# A Nanobody Against a Family I9 Protease Inhibitor

The starting design is a nanobody modelled against a protease inhibitor I9 family protein from Bacillaceae.

Target sequence: MNSSIYVDPKIDLNSEESIEVIIQFKTNPAKVQIALSDAGLTLDQAMQNVEESHKRFEAELIRISNEHLISFDILNRYKEVYNGVAMRIQGVNIKYLLQSSEMKAIHLNSQMSIPIQPNDPRYQI

Starting nanobody: EVQLQASGGGLVQAGGSLRLSCAASGSILLIESMAWYRQSPGKERELVAKSTSRGNSYADSVKGRFTISNDAAKNTVDLQMNSLKPEDTAVYYCNARVLAKVGNWIRKEDVWGQGTQVTVSS

Numbering runs sequentially along each chain, without an antibody numbering scheme. All structures and binding effects described here come from prediction, not from laboratory measurement.

The nanobody's CDR3 lies along the target's N-terminal strand. N104 and I106 form backbone hydrogen bonds with target V7 and I5, while W105 rests against target S4, I5 and Y6. Nanobody K108 bonds to the backbone of target S3, Q99 and S100. Nanobody L29, L30, E32 and L99 cover the helical target residues K95, Y96, L98 and Q99. In CDR2, S53 and R54 engage target E67.

## Round 1: L29F + E32P

Given L29F + E32P, the model expects greatly diminished binding. In CDR1, L29 lies against target K95 and E32 against target Q99, but the variant cannot be placed reliably. A bulkier ring or a backbone-restricting proline could disturb this loop.

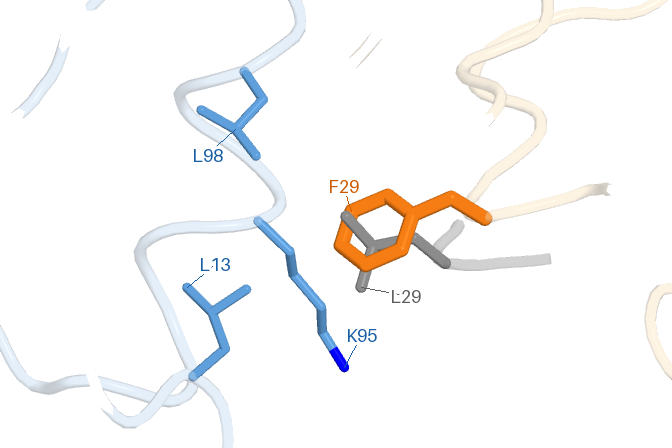
Nanobody L29F near target L13, K95 and L98, with the old side chain gray, the new one orange and target residues blue. The close-ups each come from a single predicted structure, whose polar contacts are dashed; the text goes by what most predictions agree on, which may be fewer bonds.

## Round 2: L99S + R107G

The predicted effect of L99S + R107G on affinity is strongly detrimental, and no dependable pose emerges. L99 covers target L98 and Q99, whereas R107 only grazes target S3 and S4. Losing leucine's nonpolar surface is the likelier cause.

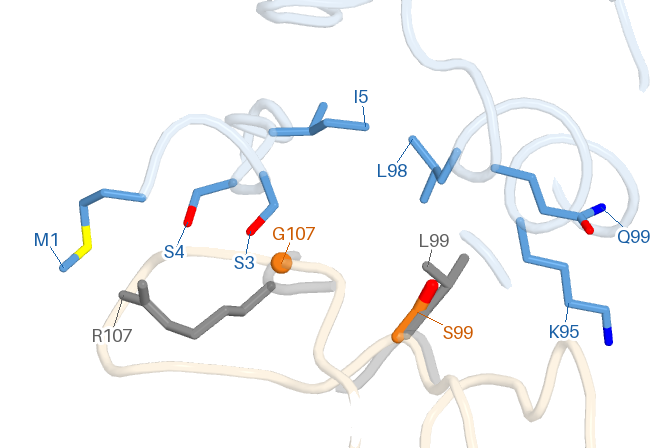
L99S + R107G overlaid on the earlier pose, near target S3, S4, L98 and Q99.

## Round 3: S53W + L99I

When S53W + L99I is applied, predicted binding weakens sharply and the placement becomes uncertain. Tryptophan replaces the small hydroxyl bonded to target E67, and isoleucine moves the branch point of the side chain facing target L98. Either could spoil the fit.

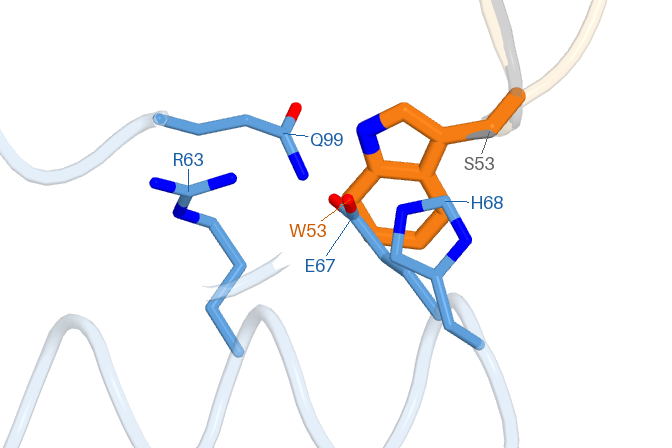
S53W overlaid on the earlier pose, near target R63, E67 and H68.

## Round 4: K101R + K108R

K101R + K108R ranks above the current lead in predicted binding, and both mutations are carried forward. Position 101, previously without steady contact, now brushes target L13. R108 retains only the hydrogen bond to the backbone of target Q99, and S53 loses its bond to target E67. These contacts do not explain the gain.

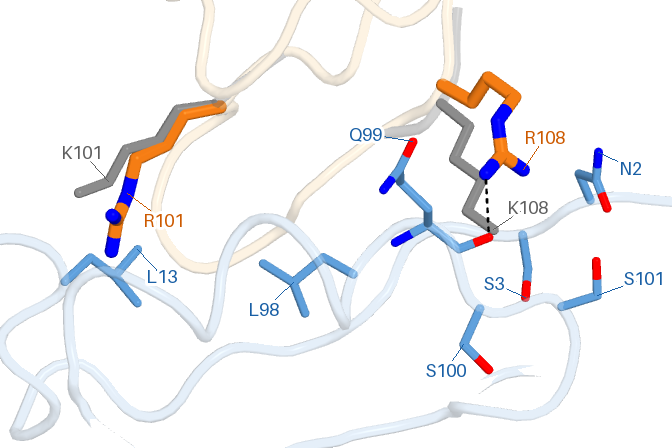
K101R + K108R near target S3, L13, Q99 and S100.

## Round 5: L29H + N104H

Given L29H + N104H, the model expects much poorer binding and finds no trustworthy arrangement. In the lead, L29 touches target L13 and K95, and N104 sits against target Y6 and P9. Histidine may be too polar for the first site or too bulky for the second.

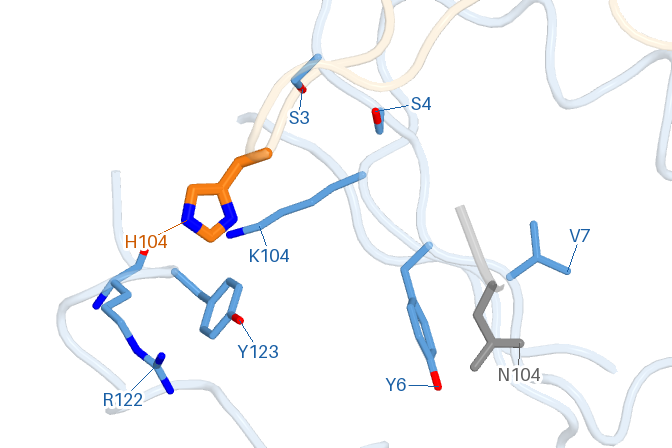
N104H overlaid on the earlier pose, near target S4, Y6 and V7.

## Round 6: W105V + I106H

The expected effect of W105V + I106H is a large loss of affinity, with the binding geometry unresolved. Valine removes the broad ring covering target S4, I5 and Y6, while histidine puts a polar group where isoleucine meets target L98. Both plausibly undermine the strand pairing.

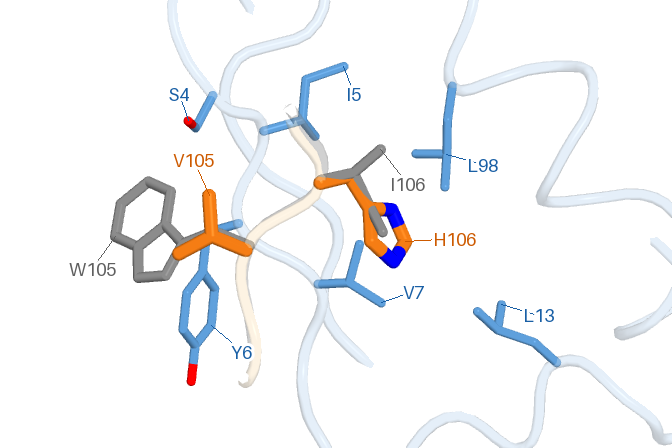
W105V + I106H overlaid on the earlier pose, near target I5, Y6 and L98.

## Round 7: N104D + R108P

When N104D + R108P is applied, binding should weaken greatly, and the model settles on no clear pose. Aspartate brings a charge beside target Y6 and P9. Proline cannot donate the hydrogen bond that R108 gives to target Q99, and it may also distort CDR3.

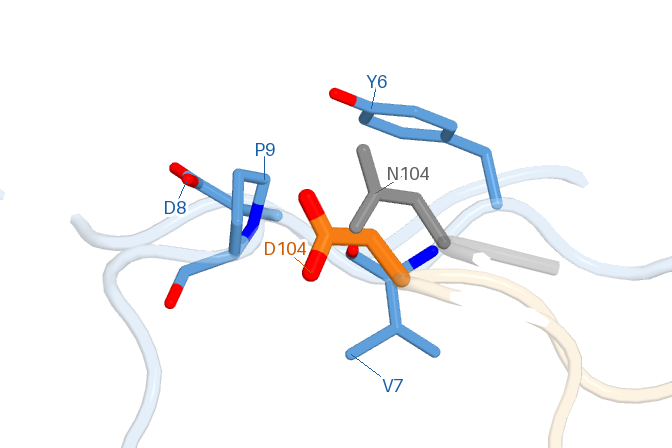
N104D overlaid on the earlier pose, near target Y6, V7, D8 and P9.

## Round 8: S53W + R108I

S53W + R108I falls far below the current lead in predicted binding, again without a reliable placement. S53 lightly touches target E67 and H68, where tryptophan may be too large. Isoleucine's side chain cannot hydrogen-bond to the backbone of target Q99. Neither effect is isolated.

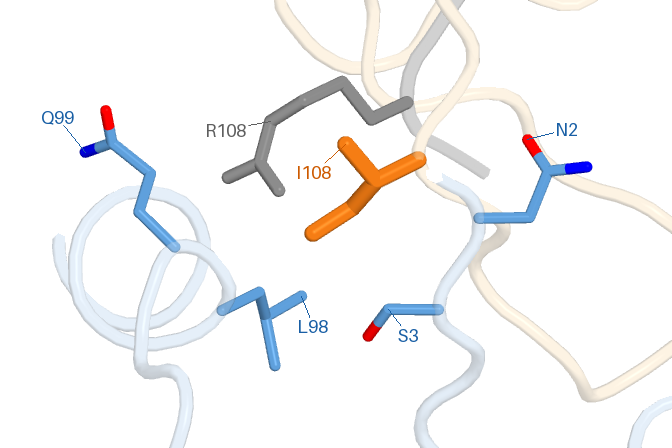
R108I near target S3, L98 and Q99.

## Round 9: S53N + R107G

Given S53N + R107G, the model expects essentially unaltered binding, so the lead stays. N53 gains a hydrogen bond to target H68, and G107, like the arginine, barely reaches the target's N-terminal loop. This tolerance of glycine points toward L99S as the problem in round 2.

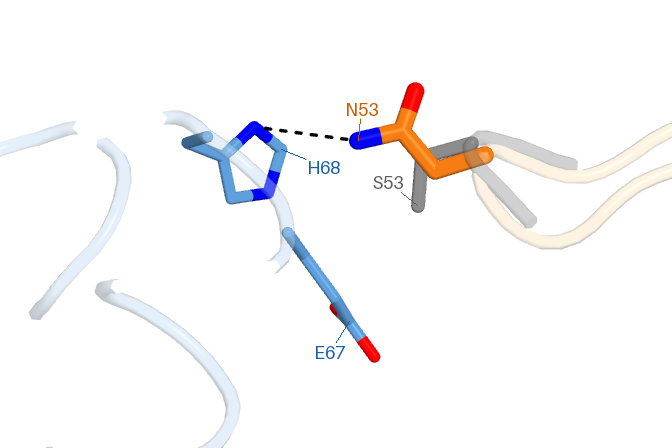
S53N near target E67 and H68.

## Round 10: I106V + R107D

The predicted effect of I106V + R107D on affinity is beneficial, and both join the lead. V106 preserves the backbone bond to target I5 and the contact with target L98. D107 adds a hydrogen bond to target S4 and a salt bridge to target R122, while W105 gains contacts with target D120 and R122. The charge reversal is a plausible explanation, although valine may contribute.

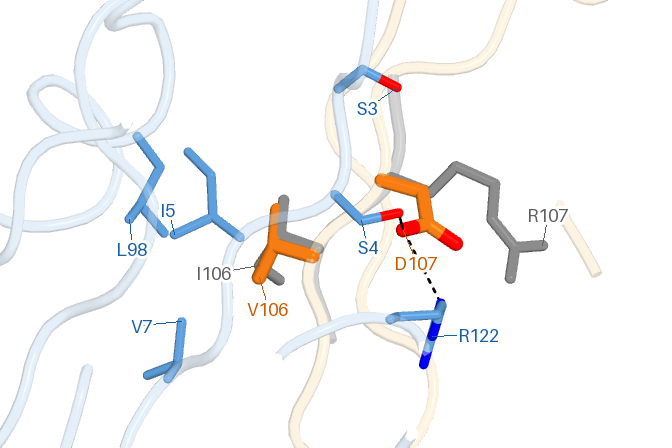
I106V + R107D near target S4, I5, L98 and R122.

## Round 11: E32R + R108L

When E32R + R108L is applied, predicted binding drops steeply and no convincing complex forms. Both original residues meet target Q99, E32 by packing and R108 through a hydrogen bond. Like proline and isoleucine before it, leucine at 108 lacks a side-chain donor, which may matter.

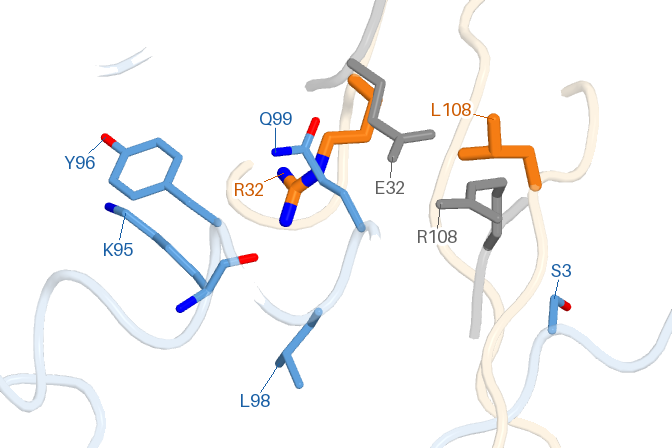
E32R + R108L overlaid on the earlier pose, near target K95, L98 and Q99.

## Round 12: E32D + D107Y

E32D + D107Y ranks below the current lead in predicted binding. The shorter D32 scarcely reaches target Q99. Y107 rests on target S4 but gives up the hydrogen bond and the salt bridge to target R122, and W105 loses contacts near the target's C-terminus. Both sites appear to suffer.

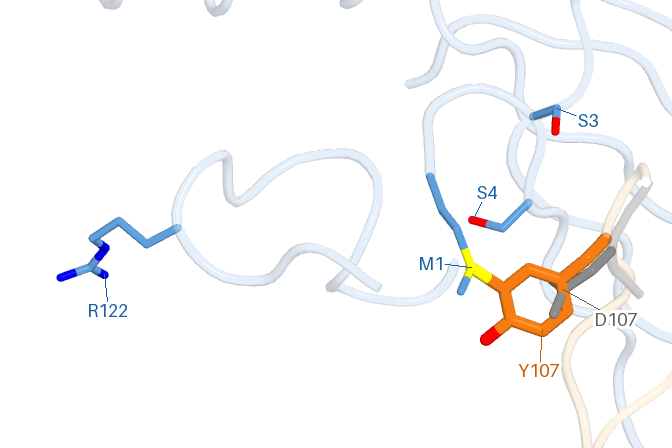
D107Y near target S3, S4 and R122.

## Round 13: S53G + N104T

Given S53G + N104T, the model expects diminished binding. S53 again bonds to target E67 in this lead, and glycine removes that contact. T104 keeps the backbone bond to target V7 and the packing against target Y6 and P9, making the lost hydroxyl at 53 the more visible cost.

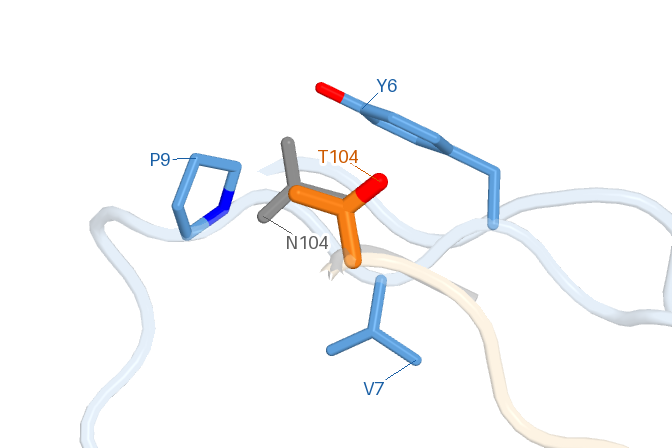
N104T near target Y6, V7 and P9.

## Round 14: E32R + L99F

The expected effect of E32R + L99F on affinity is detrimental. F99 still covers target L98 and Q99, but R32 loses steady contact with target Q99, and W105 separates from target D120. Because a pose survives with R32 here, R108L is the stronger suspect for the collapse in round 11.

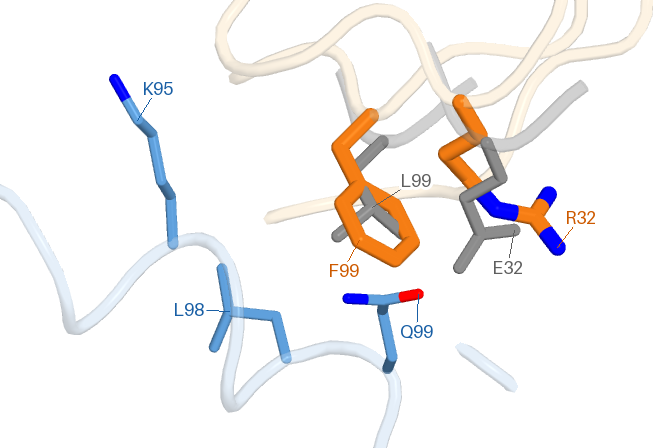
E32R + L99F near target K95, L98 and Q99.

## Round 15: E32M + V102R

When E32M + V102R is applied, predicted binding strengthens, and this variant becomes the current lead. M32 packs against target Q99 as glutamate did, offering similar reach without a charge. R102 gives up valine's faint contact with target R122. Methionine may suit this leucine-rich part of the interface, but the contacts do not establish the cause.

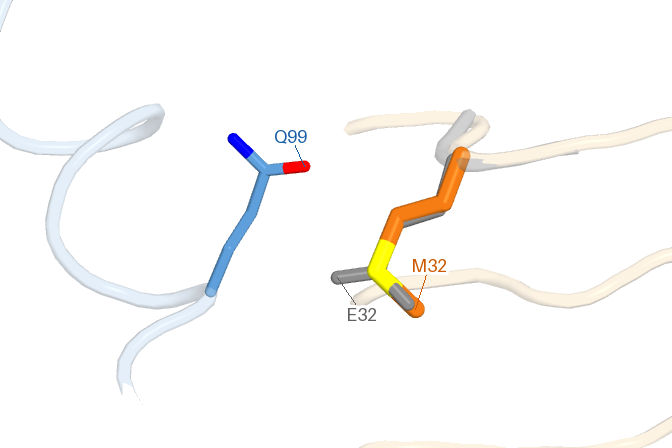
E32M near target Q99.

## Round 16: R101I + W105H

R101I + W105H ranks below the current lead in predicted binding. I101 loses the light touch on target L13, and H105 covers target I5 and Y6 but no longer S4. V106 gains contact with target V7, and R54 is no longer close to the like-charged target R63, yet these changes apparently fail to compensate.

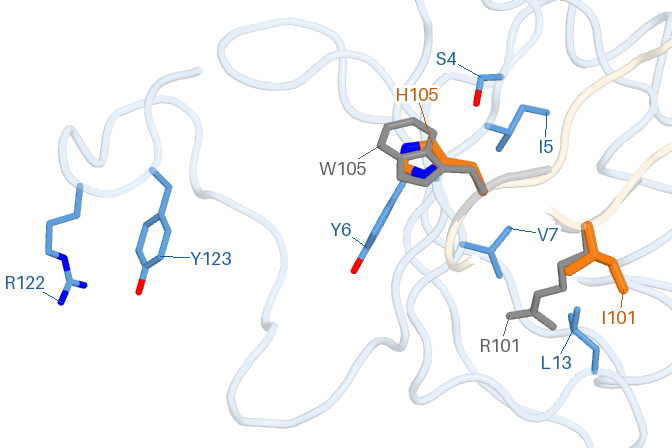
R101I + W105H near target S4, I5, Y6 and L13.

## Round 17: L30V + R54F

Given L30V + R54F, the model expects weaker binding, and the lead is unchanged. V30 touches target K95 instead of Y96 and Q99. F54 still lies against target E67 and avoids the repulsion from target R63, but cannot form the salt bridge. Either loss could account for the decline.

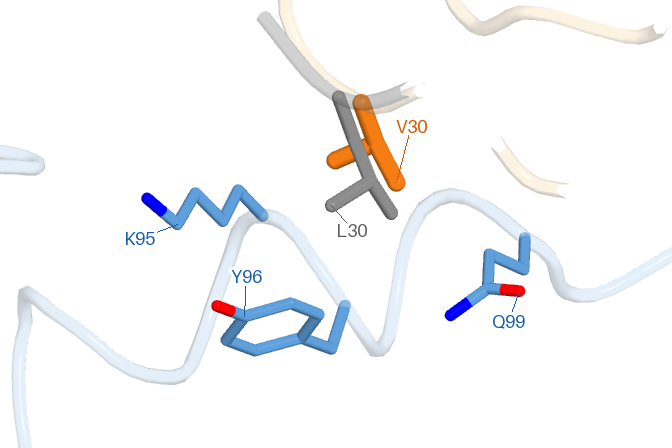
L30V near target K95, Y96 and Q99.

## What the Predictions Favor

The best design is the lead from round 15, carrying E32M + K101R + V102R + I106V + R107D + K108R. Its predicted binding is far better than the start's, and its modelled interface is moderately confident.

Final nanobody: EVQLQASGGGLVQAGGSLRLSCAASGSILLIMSMAWYRQSPGKERELVAKSTSRGNSYADSVKGRFTISNDAAKNTVDLQMNSLKPEDTAVYYCNARVLARRGNWVDREDVWGQGTQVTVSS

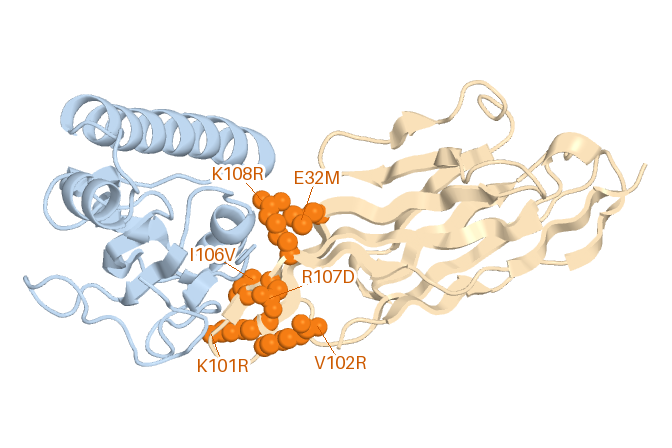
The final complex, with the target pale blue, the nanobody pale orange and the changed side chains as orange spheres.

Because mutations came in pairs, each preference is an inference. Along the target's N-terminal strand, the predictions favor backbone pairing through nanobody positions 104 and 106, with asparagine at 104, a large aromatic at 105 and a branched aliphatic residue at 106. Aspartate suits 107, where it bonds to target S4, although its salt bridge to target R122 is absent from the final model.

Against the target's K95 to Q99 helix, they favor leucines at nanobody positions 29, 30 and 99, methionine at 32, and a long hydrogen-bond donor such as arginine at 108. Near target E67, they favor a small polar residue at 53 and arginine at 54, despite the nearby target R63.

The substitutions to avoid, on these predictions, are tryptophan or glycine at nanobody position 53, smaller side chains at 105, proline or aliphatic residues at 108, and changes at 32 that lose contact with target Q99.